# Changing a minibinder against a 4,5-dioxygenase

The target is a 4,5-dioxygenase from Bdellovibrionota.

Target sequence: MIFSSYHFHLYFSSHQMEIANALAAQIAEEFQLQVGRVWDRPVGPHPINSCQITVPYEKFESLASWLLVHRQGLDIFIHPEGEDDLVDHRDHIMWIGRSYDLKLDIFKK

Starting binder: MSDPDPDEMSFYEFFERLYEAYGSELSEEEREAFEELSEYLEENGGQFYVTSLEALRLFMFFMRMLQEKEEQQ

This is the structural model for those sequences.
Amino acid sequence: MIFSSYHFHLYFSSHQMEIANALAAQIAEEFQLQVGRVWDRPVGPHPINSCQITVPYEKFESLASWLLVHRQGLDIFIHPEGEDDLVDHRDHIMWIGRSYDLKLDIFKK
Amino acid sequence: MSDPDPDEMSFYEFFERLYEAYGSELSEEEREAFEELSEYLEENGGQFYVTSLEALRLFMFFMRMLQEKEEQQ
Repeated sequence: MIFSSYHFHLYFSSHQMEIANALAAQIAEEFQLQVGRVWDRPVGPHPINSCQITVPYEKFESLASWLLVHRQGLDIFIHPEGEDDLVDHRDHIMWIGRSYDLKLDIFKK
Repeated sequence: MSDPDPDEMSFYEFFERLYEAYGSELSEEEREAFEELSEYLEENGGQFYVTSLEALRLFMFFMRMLQEKEEQQ
């Protein structure tokens, strides 16, 4: 298997904070996935508020298809956990909803 | 400016190279799926957007095909 795990990042504006918190909790409970902190500011490469979900390959399709219907206007940034963080965040990226320009300088030396 | 490393290309460019390398091994159904994906990506600026179940199934289809090719090599 080329990629065994992915990160889904829920992206949202400050006005969507309650929706983001509810959605993150629902995903953790319904899919039994590891869900990170719901950030109310940019962190790392993420240019807006975000929440990381760690998704094994076996649950990728089920979560992605569920989000197409239930994301409630949040945008989703998806990338694999590969061998190189820059490649993962620049080249192997997928979007549900709109895309954003990531702060990739943190991965460059 | 040096040429980009193949490992640094977008999924769109990656799938195009996969098609060039292995397209003759695809079934007719797989070729039709790839052509639909390619048209979709061209309409959306070359970035891979998962906007429908069909787009998602095409992505999963190509990921499985790539896994099978690696196991054969």

Every structure and binding outcome here comes from a computer prediction, and none has been measured.

1. The first change, V50I, is predicted to be helpful. The binder's Val50 sits in a loop, making a backbone hydrogen bond with the target's Trp95 and resting against Ile96. Isoleucine keeps both and also reaches the target's Phe60 and Leu68, so its extra carbon probably fills a hydrophobic gap. This design becomes the incumbent, the best so far and the base for the next step.

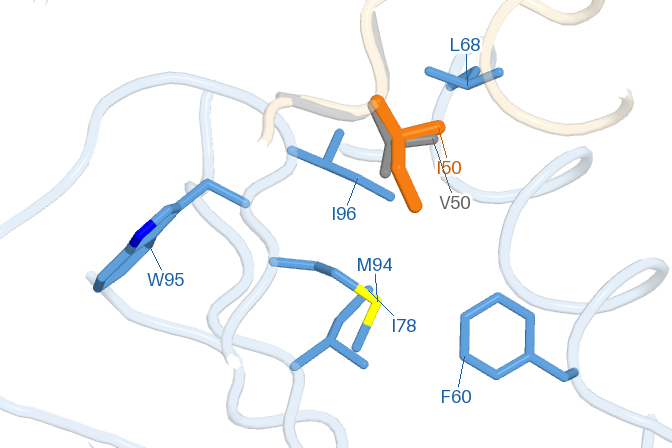
V50I near target Phe60, Leu68 and Ile96, with the old side chain gray, the new one orange and the target blue. Dashes in these pictures mark polar contacts in a single prediction; the description keeps to bonds found in a majority of the models.

2. Together, P6L, I50W and Q67F are predicted to be very harmful. The binder can no longer be placed reliably on the target. Tryptophan may be too bulky for the space Ile50 fills among the target's Phe60, Leu68 and Ile96, but either of the other changes could be responsible.

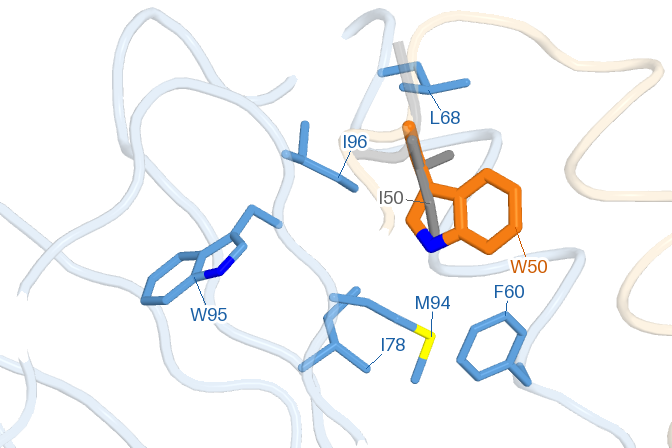
I50W beside target Phe60, Leu68 and Ile96.

3. M60Y is also predicted to be very harmful. Met60, in the binder's third helix, lies against the target's Tyr57, Phe60 and Glu61, and with tyrosine no trustworthy complex emerges. A flexible chain may fit this surface where a rigid ring cannot.

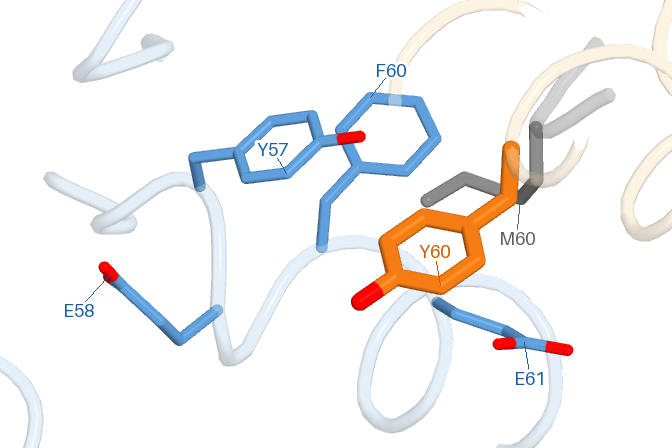
M60Y with target Tyr57, Phe60 and Glu61.

4. The pair F11W and L66Q is predicted to be helpful and gives a new incumbent. In the binder's first helix, Trp11 keeps phenylalanine's contacts with the target's His92 and Met94, trades Phe3 for Met1, and hydrogen-bonds to the backbone of His92 and Ile93, though the backbone bond to Asp91 goes. Gln66 only grazes the target's Ile2, where leucine sat firmly. Tryptophan, with its ring NH, is the likelier source of the gain, but it is not tested alone.

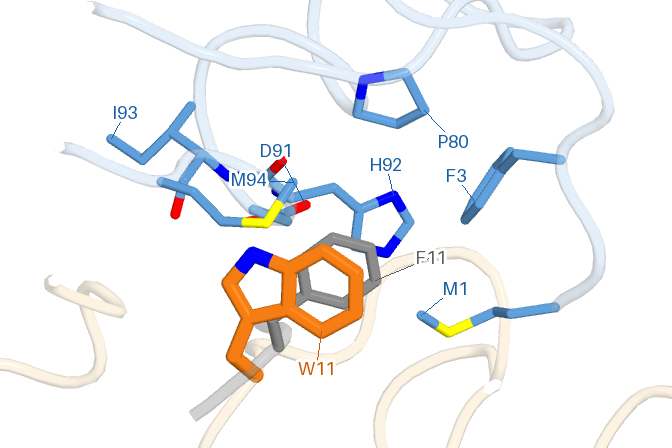
F11W among target Met1, Phe3, His92, Ile93 and Met94.

5. Combining T51V with S52T is predicted to be very harmful. Both binder loop positions only brush the target's Leu68, before and after, and a salt bridge even appears between binder Arg64 and target Glu61. The contacts do not explain the loss.

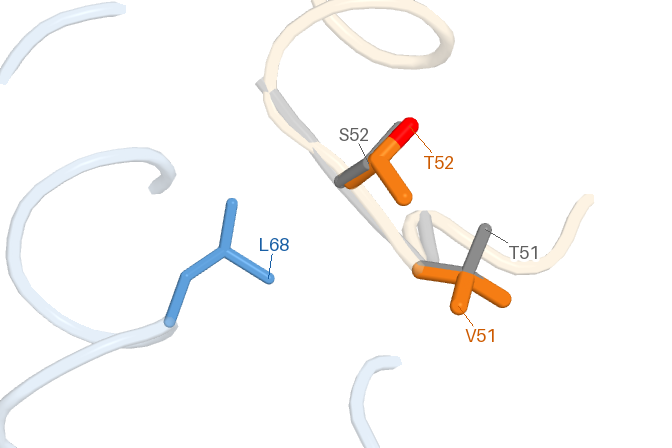
T51V and S52T next to target Leu68.

6. On its own, F48V is predicted to be harmful. Like phenylalanine, valine in this binder loop touches the target's Met94 and makes a backbone bond with Trp95, but it offers less hydrophobic surface. Binder Met63 also loses the target's Tyr57, so the ring may help support the surrounding interface.

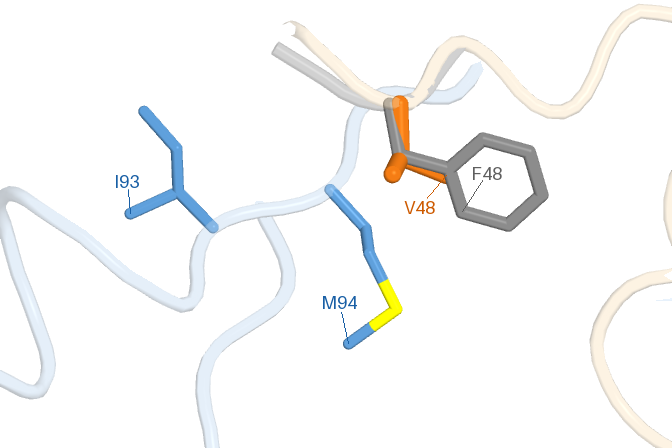
F48V beside target Ile93 and Met94.

7. With T51D and Q67N added, F48V is again predicted to be harmful. Val48 retains the target's Met94 and Trp95, and Asp51 stays at the fringe of Leu68. The shorter Asn67 loosens its hold on the target's Ile2, and binder Ile50 loses Leu68. Since F48V hurts alone, this says little about its companions.

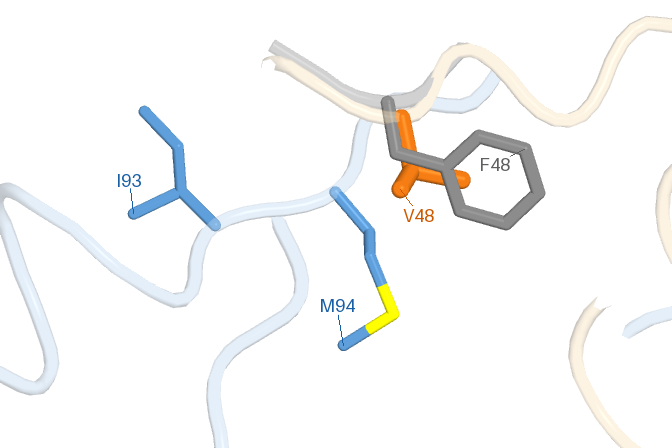
F48V with target Ile93 and Met94.

8. Next comes F14K, which is predicted to be harmful. In the binder's first helix, lysine keeps phenylalanine's contact with the target's Met1 and adds a hydrogen bond to His92. The extra bond does not account for the result; perhaps a charged chain is a poor substitute for a ring that helps hold the binder's core together.

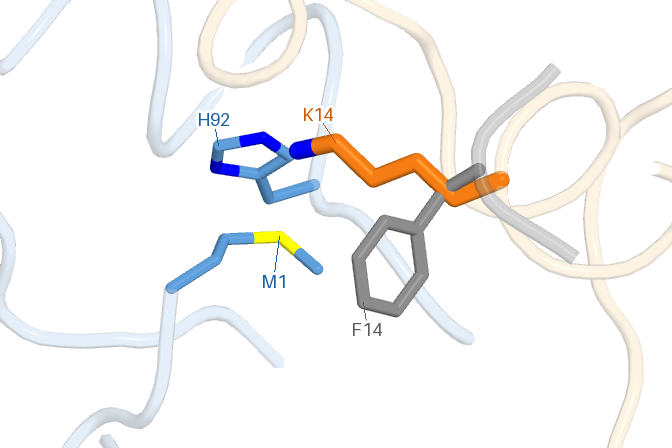
F14K near target Met1 and His92.

9. M9Y with L53S is predicted to be harmful. Tyr9 leans on the target's Asp91 but gives up Met9's backbone bond to His92. In the third helix, small, polar Ser53 nearly abandons the patch leucine covered on the target's Ser65 and Leu68, and binder Ile50 loses the target's Phe60. Either change could be costly.

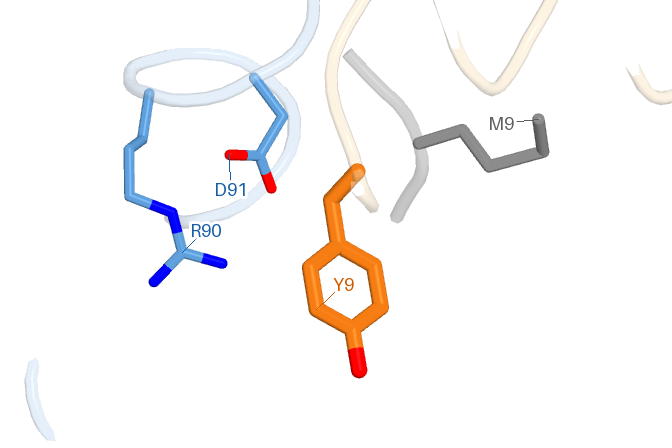
M9Y beside target Arg90 and Asp91.

10. The trio D7R, S10N and F62M is predicted to be helpful, and all three enter the incumbent. In the binder's opening loop, Arg7 keeps the backbone bond to the target's His92 and lays its longer chain against Ile2, while Asn10 settles onto Asp91, which serine only skimmed. Binder Trp11 regains its backbone bond with that aspartate. Position 62 has no lasting target contact either way. A better-seated loop is plausible, though no single change can take the credit.

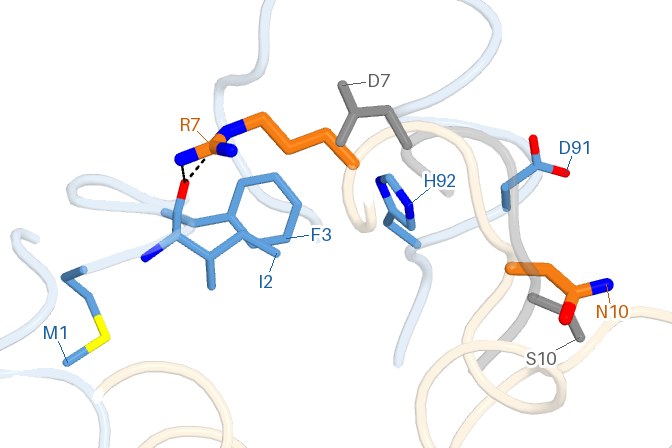
D7R and S10N near target Ile2, Asp91 and His92.

11. The prediction for Q66P is that it is very harmful. Gln66 now rests on the target's Ile2, and proline loses that contact, while binder Arg7 lets go of the target's Ile2 and His92. Proline has no backbone NH to donate and probably distorts the third helix.

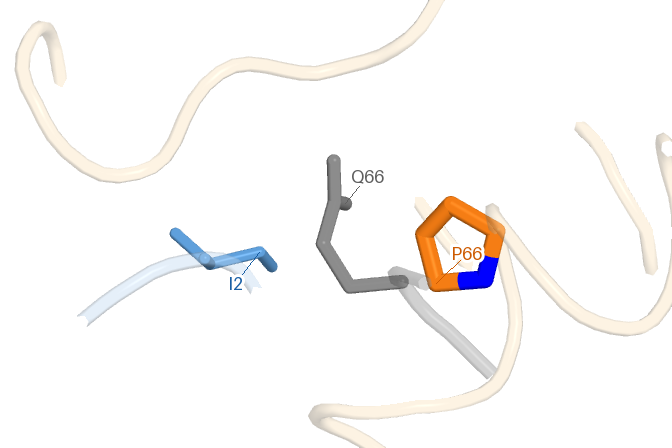
Q66P next to target Ile2.

12. Tried alone on this incumbent, F48V is predicted to be very harmful. Phe48 now makes backbone bonds with the target's Ile93 and Trp95, and valine keeps only the second, while still touching Met94. Binder Pro6, Arg7 and Gln66 all lose the target's Ile2, which suggests that the smaller side chain unsettles distant contacts.

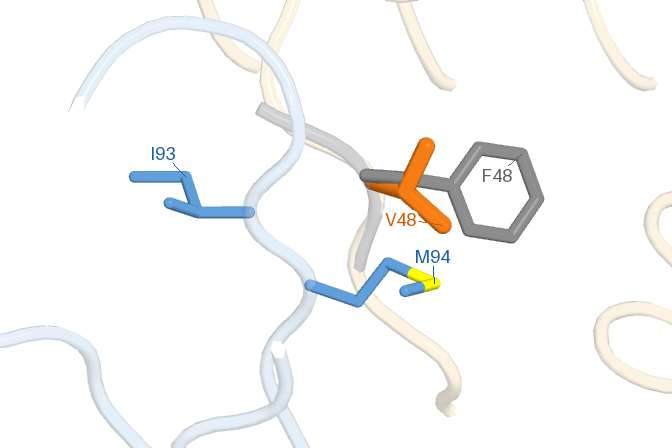
F48V near target Ile93 and Met94.

13. F59L, too, is predicted to be very harmful. From the binder's third helix, Phe59 spans the target's Phe60 and Met94, whereas leucine reaches only Phe60. The opening loop also loses contacts with the target's Ile2 and Asp91. Bridging both residues seems to need the ring's reach.

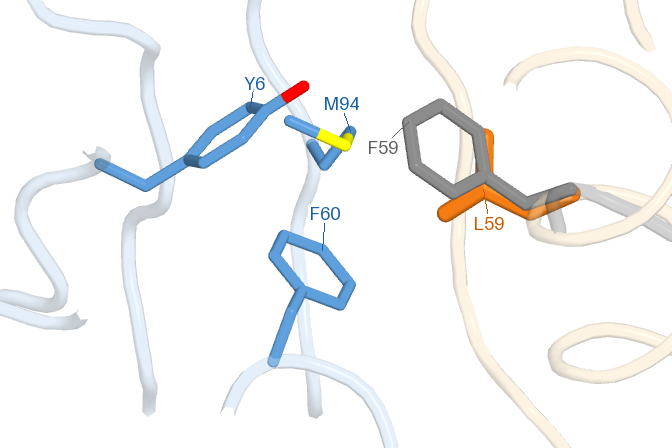
F59L with target Tyr6, Phe60 and Met94.

14. Pairing F48V with Y49M is predicted to be harmful. Val48 keeps both backbone bonds this time. Binder Met49 still lies on the target's Trp95 but loses tyrosine's contact and hydrogen bond with Ser99. Because F48V is already unfavorable, the share due to Y49M is unclear.

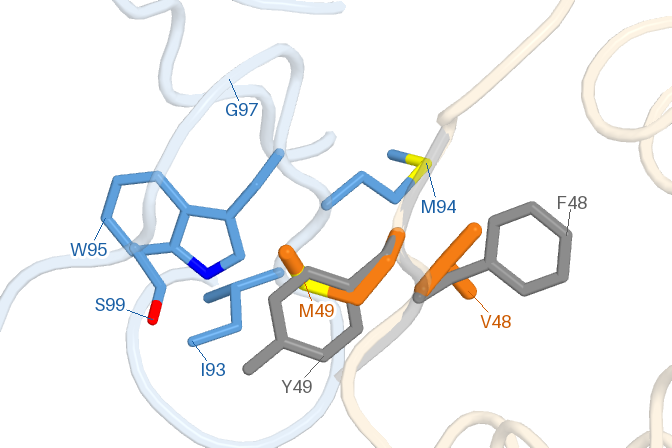
F48V and Y49M along target Ile93, Met94, Trp95 and Ser99.

15. Y49M and E70Y are predicted to be very harmful together. Met49 touches the target's Trp95 and Ser99 but, lacking a hydroxyl, makes no bond to the serine. Near the binder's end, Tyr70 loses glutamate's faint contact with the target's Met1 and Ile2. Binder Trp11 and Phe48 each drop a backbone bond too, and the blame cannot be divided.

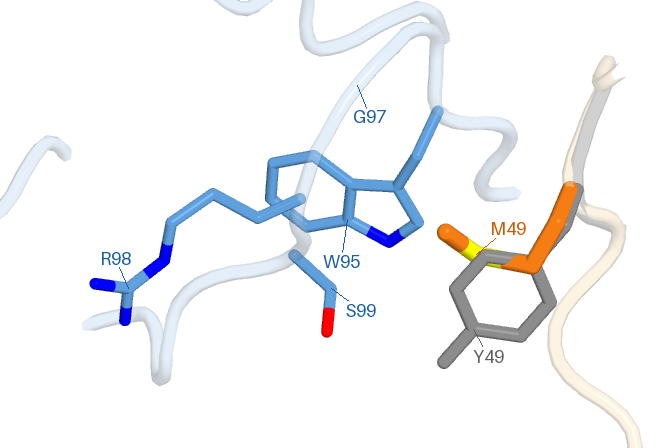
Y49M beside target Trp95 and Ser99.

16. Y40S plus Q67N is predicted to be helpful, and both join the incumbent. Position 40, in the binder's second helix, makes no persistent target contact with either residue. Asn67 keeps glutamine's contact with the target's Met1 and adds a hydrogen bond to the backbone of Ile2, as does binder Glu70. The shorter amide may suit this spot, although it made no such bond in step 7, and Ser40 could contribute indirectly.

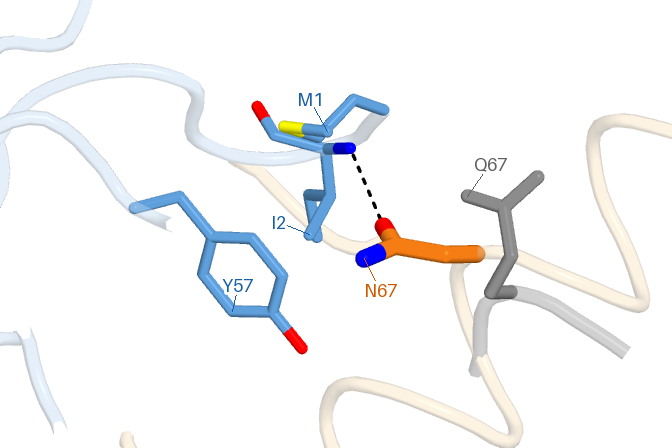
Q67N near target Met1, Ile2 and Tyr57.

17. The set P6F, F48V and Q66L is predicted to be very harmful. Binder Phe6 and Leu66 touch the target's Ile2 as their predecessors did, and Val48 keeps its partners. Elsewhere, binder Phe14 loses the target's Ile2 and Phe59 loses Tyr6. These shifts explain little, but F48V is a suspect given its earlier showings.

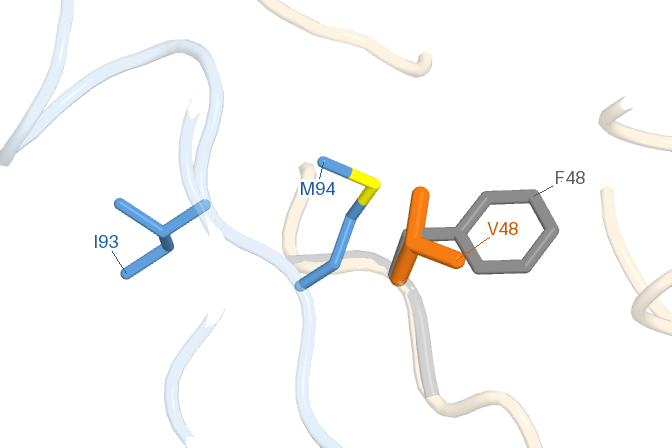
F48V against target Ile93 and Met94.

The best design is the incumbent from step 16, carrying D7R, S10N, F11W, Y40S, V50I, F62M, L66Q and Q67N. It is predicted to be a large improvement on the start, with a confidently modelled interface.

Final binder: MSDPDPREMNWYEFFERLYEAYGSELSEEEREAFEELSESLEENGGQFYITSLEALRLFMFMMRMQNEKEEQQ

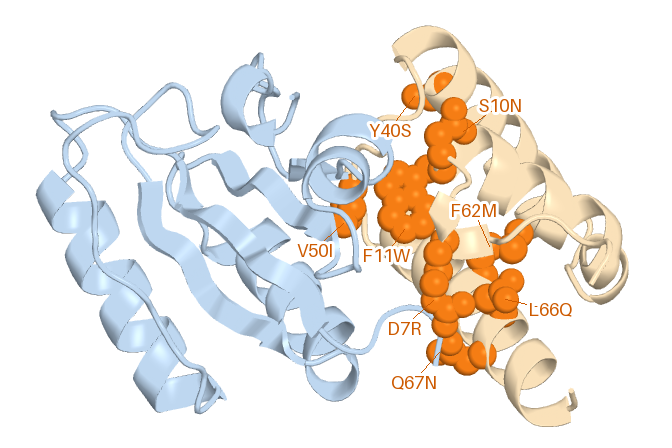
The final complex, with the target pale blue, the binder pale orange and the changed side chains as orange spheres.

The predictions favor a binder that pairs its backbone with the target from Ile93 to Trp95 and covers the neighboring hydrophobic surface. Single changes support phenylalanine at binder positions 48 and 59, both against the target's Met94, isoleucine at 50 and flexible methionine at 60. Phe14 also fares better than lysine. Binder Leu53 and Leu56 cover the target helix around Ser65, though neither is tested alone.

Around this core, the favored designs combine packing with hydrogen bonds, on evidence from grouped changes. Binder Trp11 bonds to the target's backbone at His92 and Ile93, Tyr49 reaches Ser99, and Arg7, Asn67 and Glu70 hold the backbone of the target's first two residues.

The predictions argue against shrinking the rings at binder positions 48 and 59, putting tyrosine at 60 or proline at 66, and replacing Thr51 and Ser52 together with valine and threonine. An extra polar contact is no guarantee either: the salt bridge from binder Arg64 to target Glu61 appears only in designs that fare worse.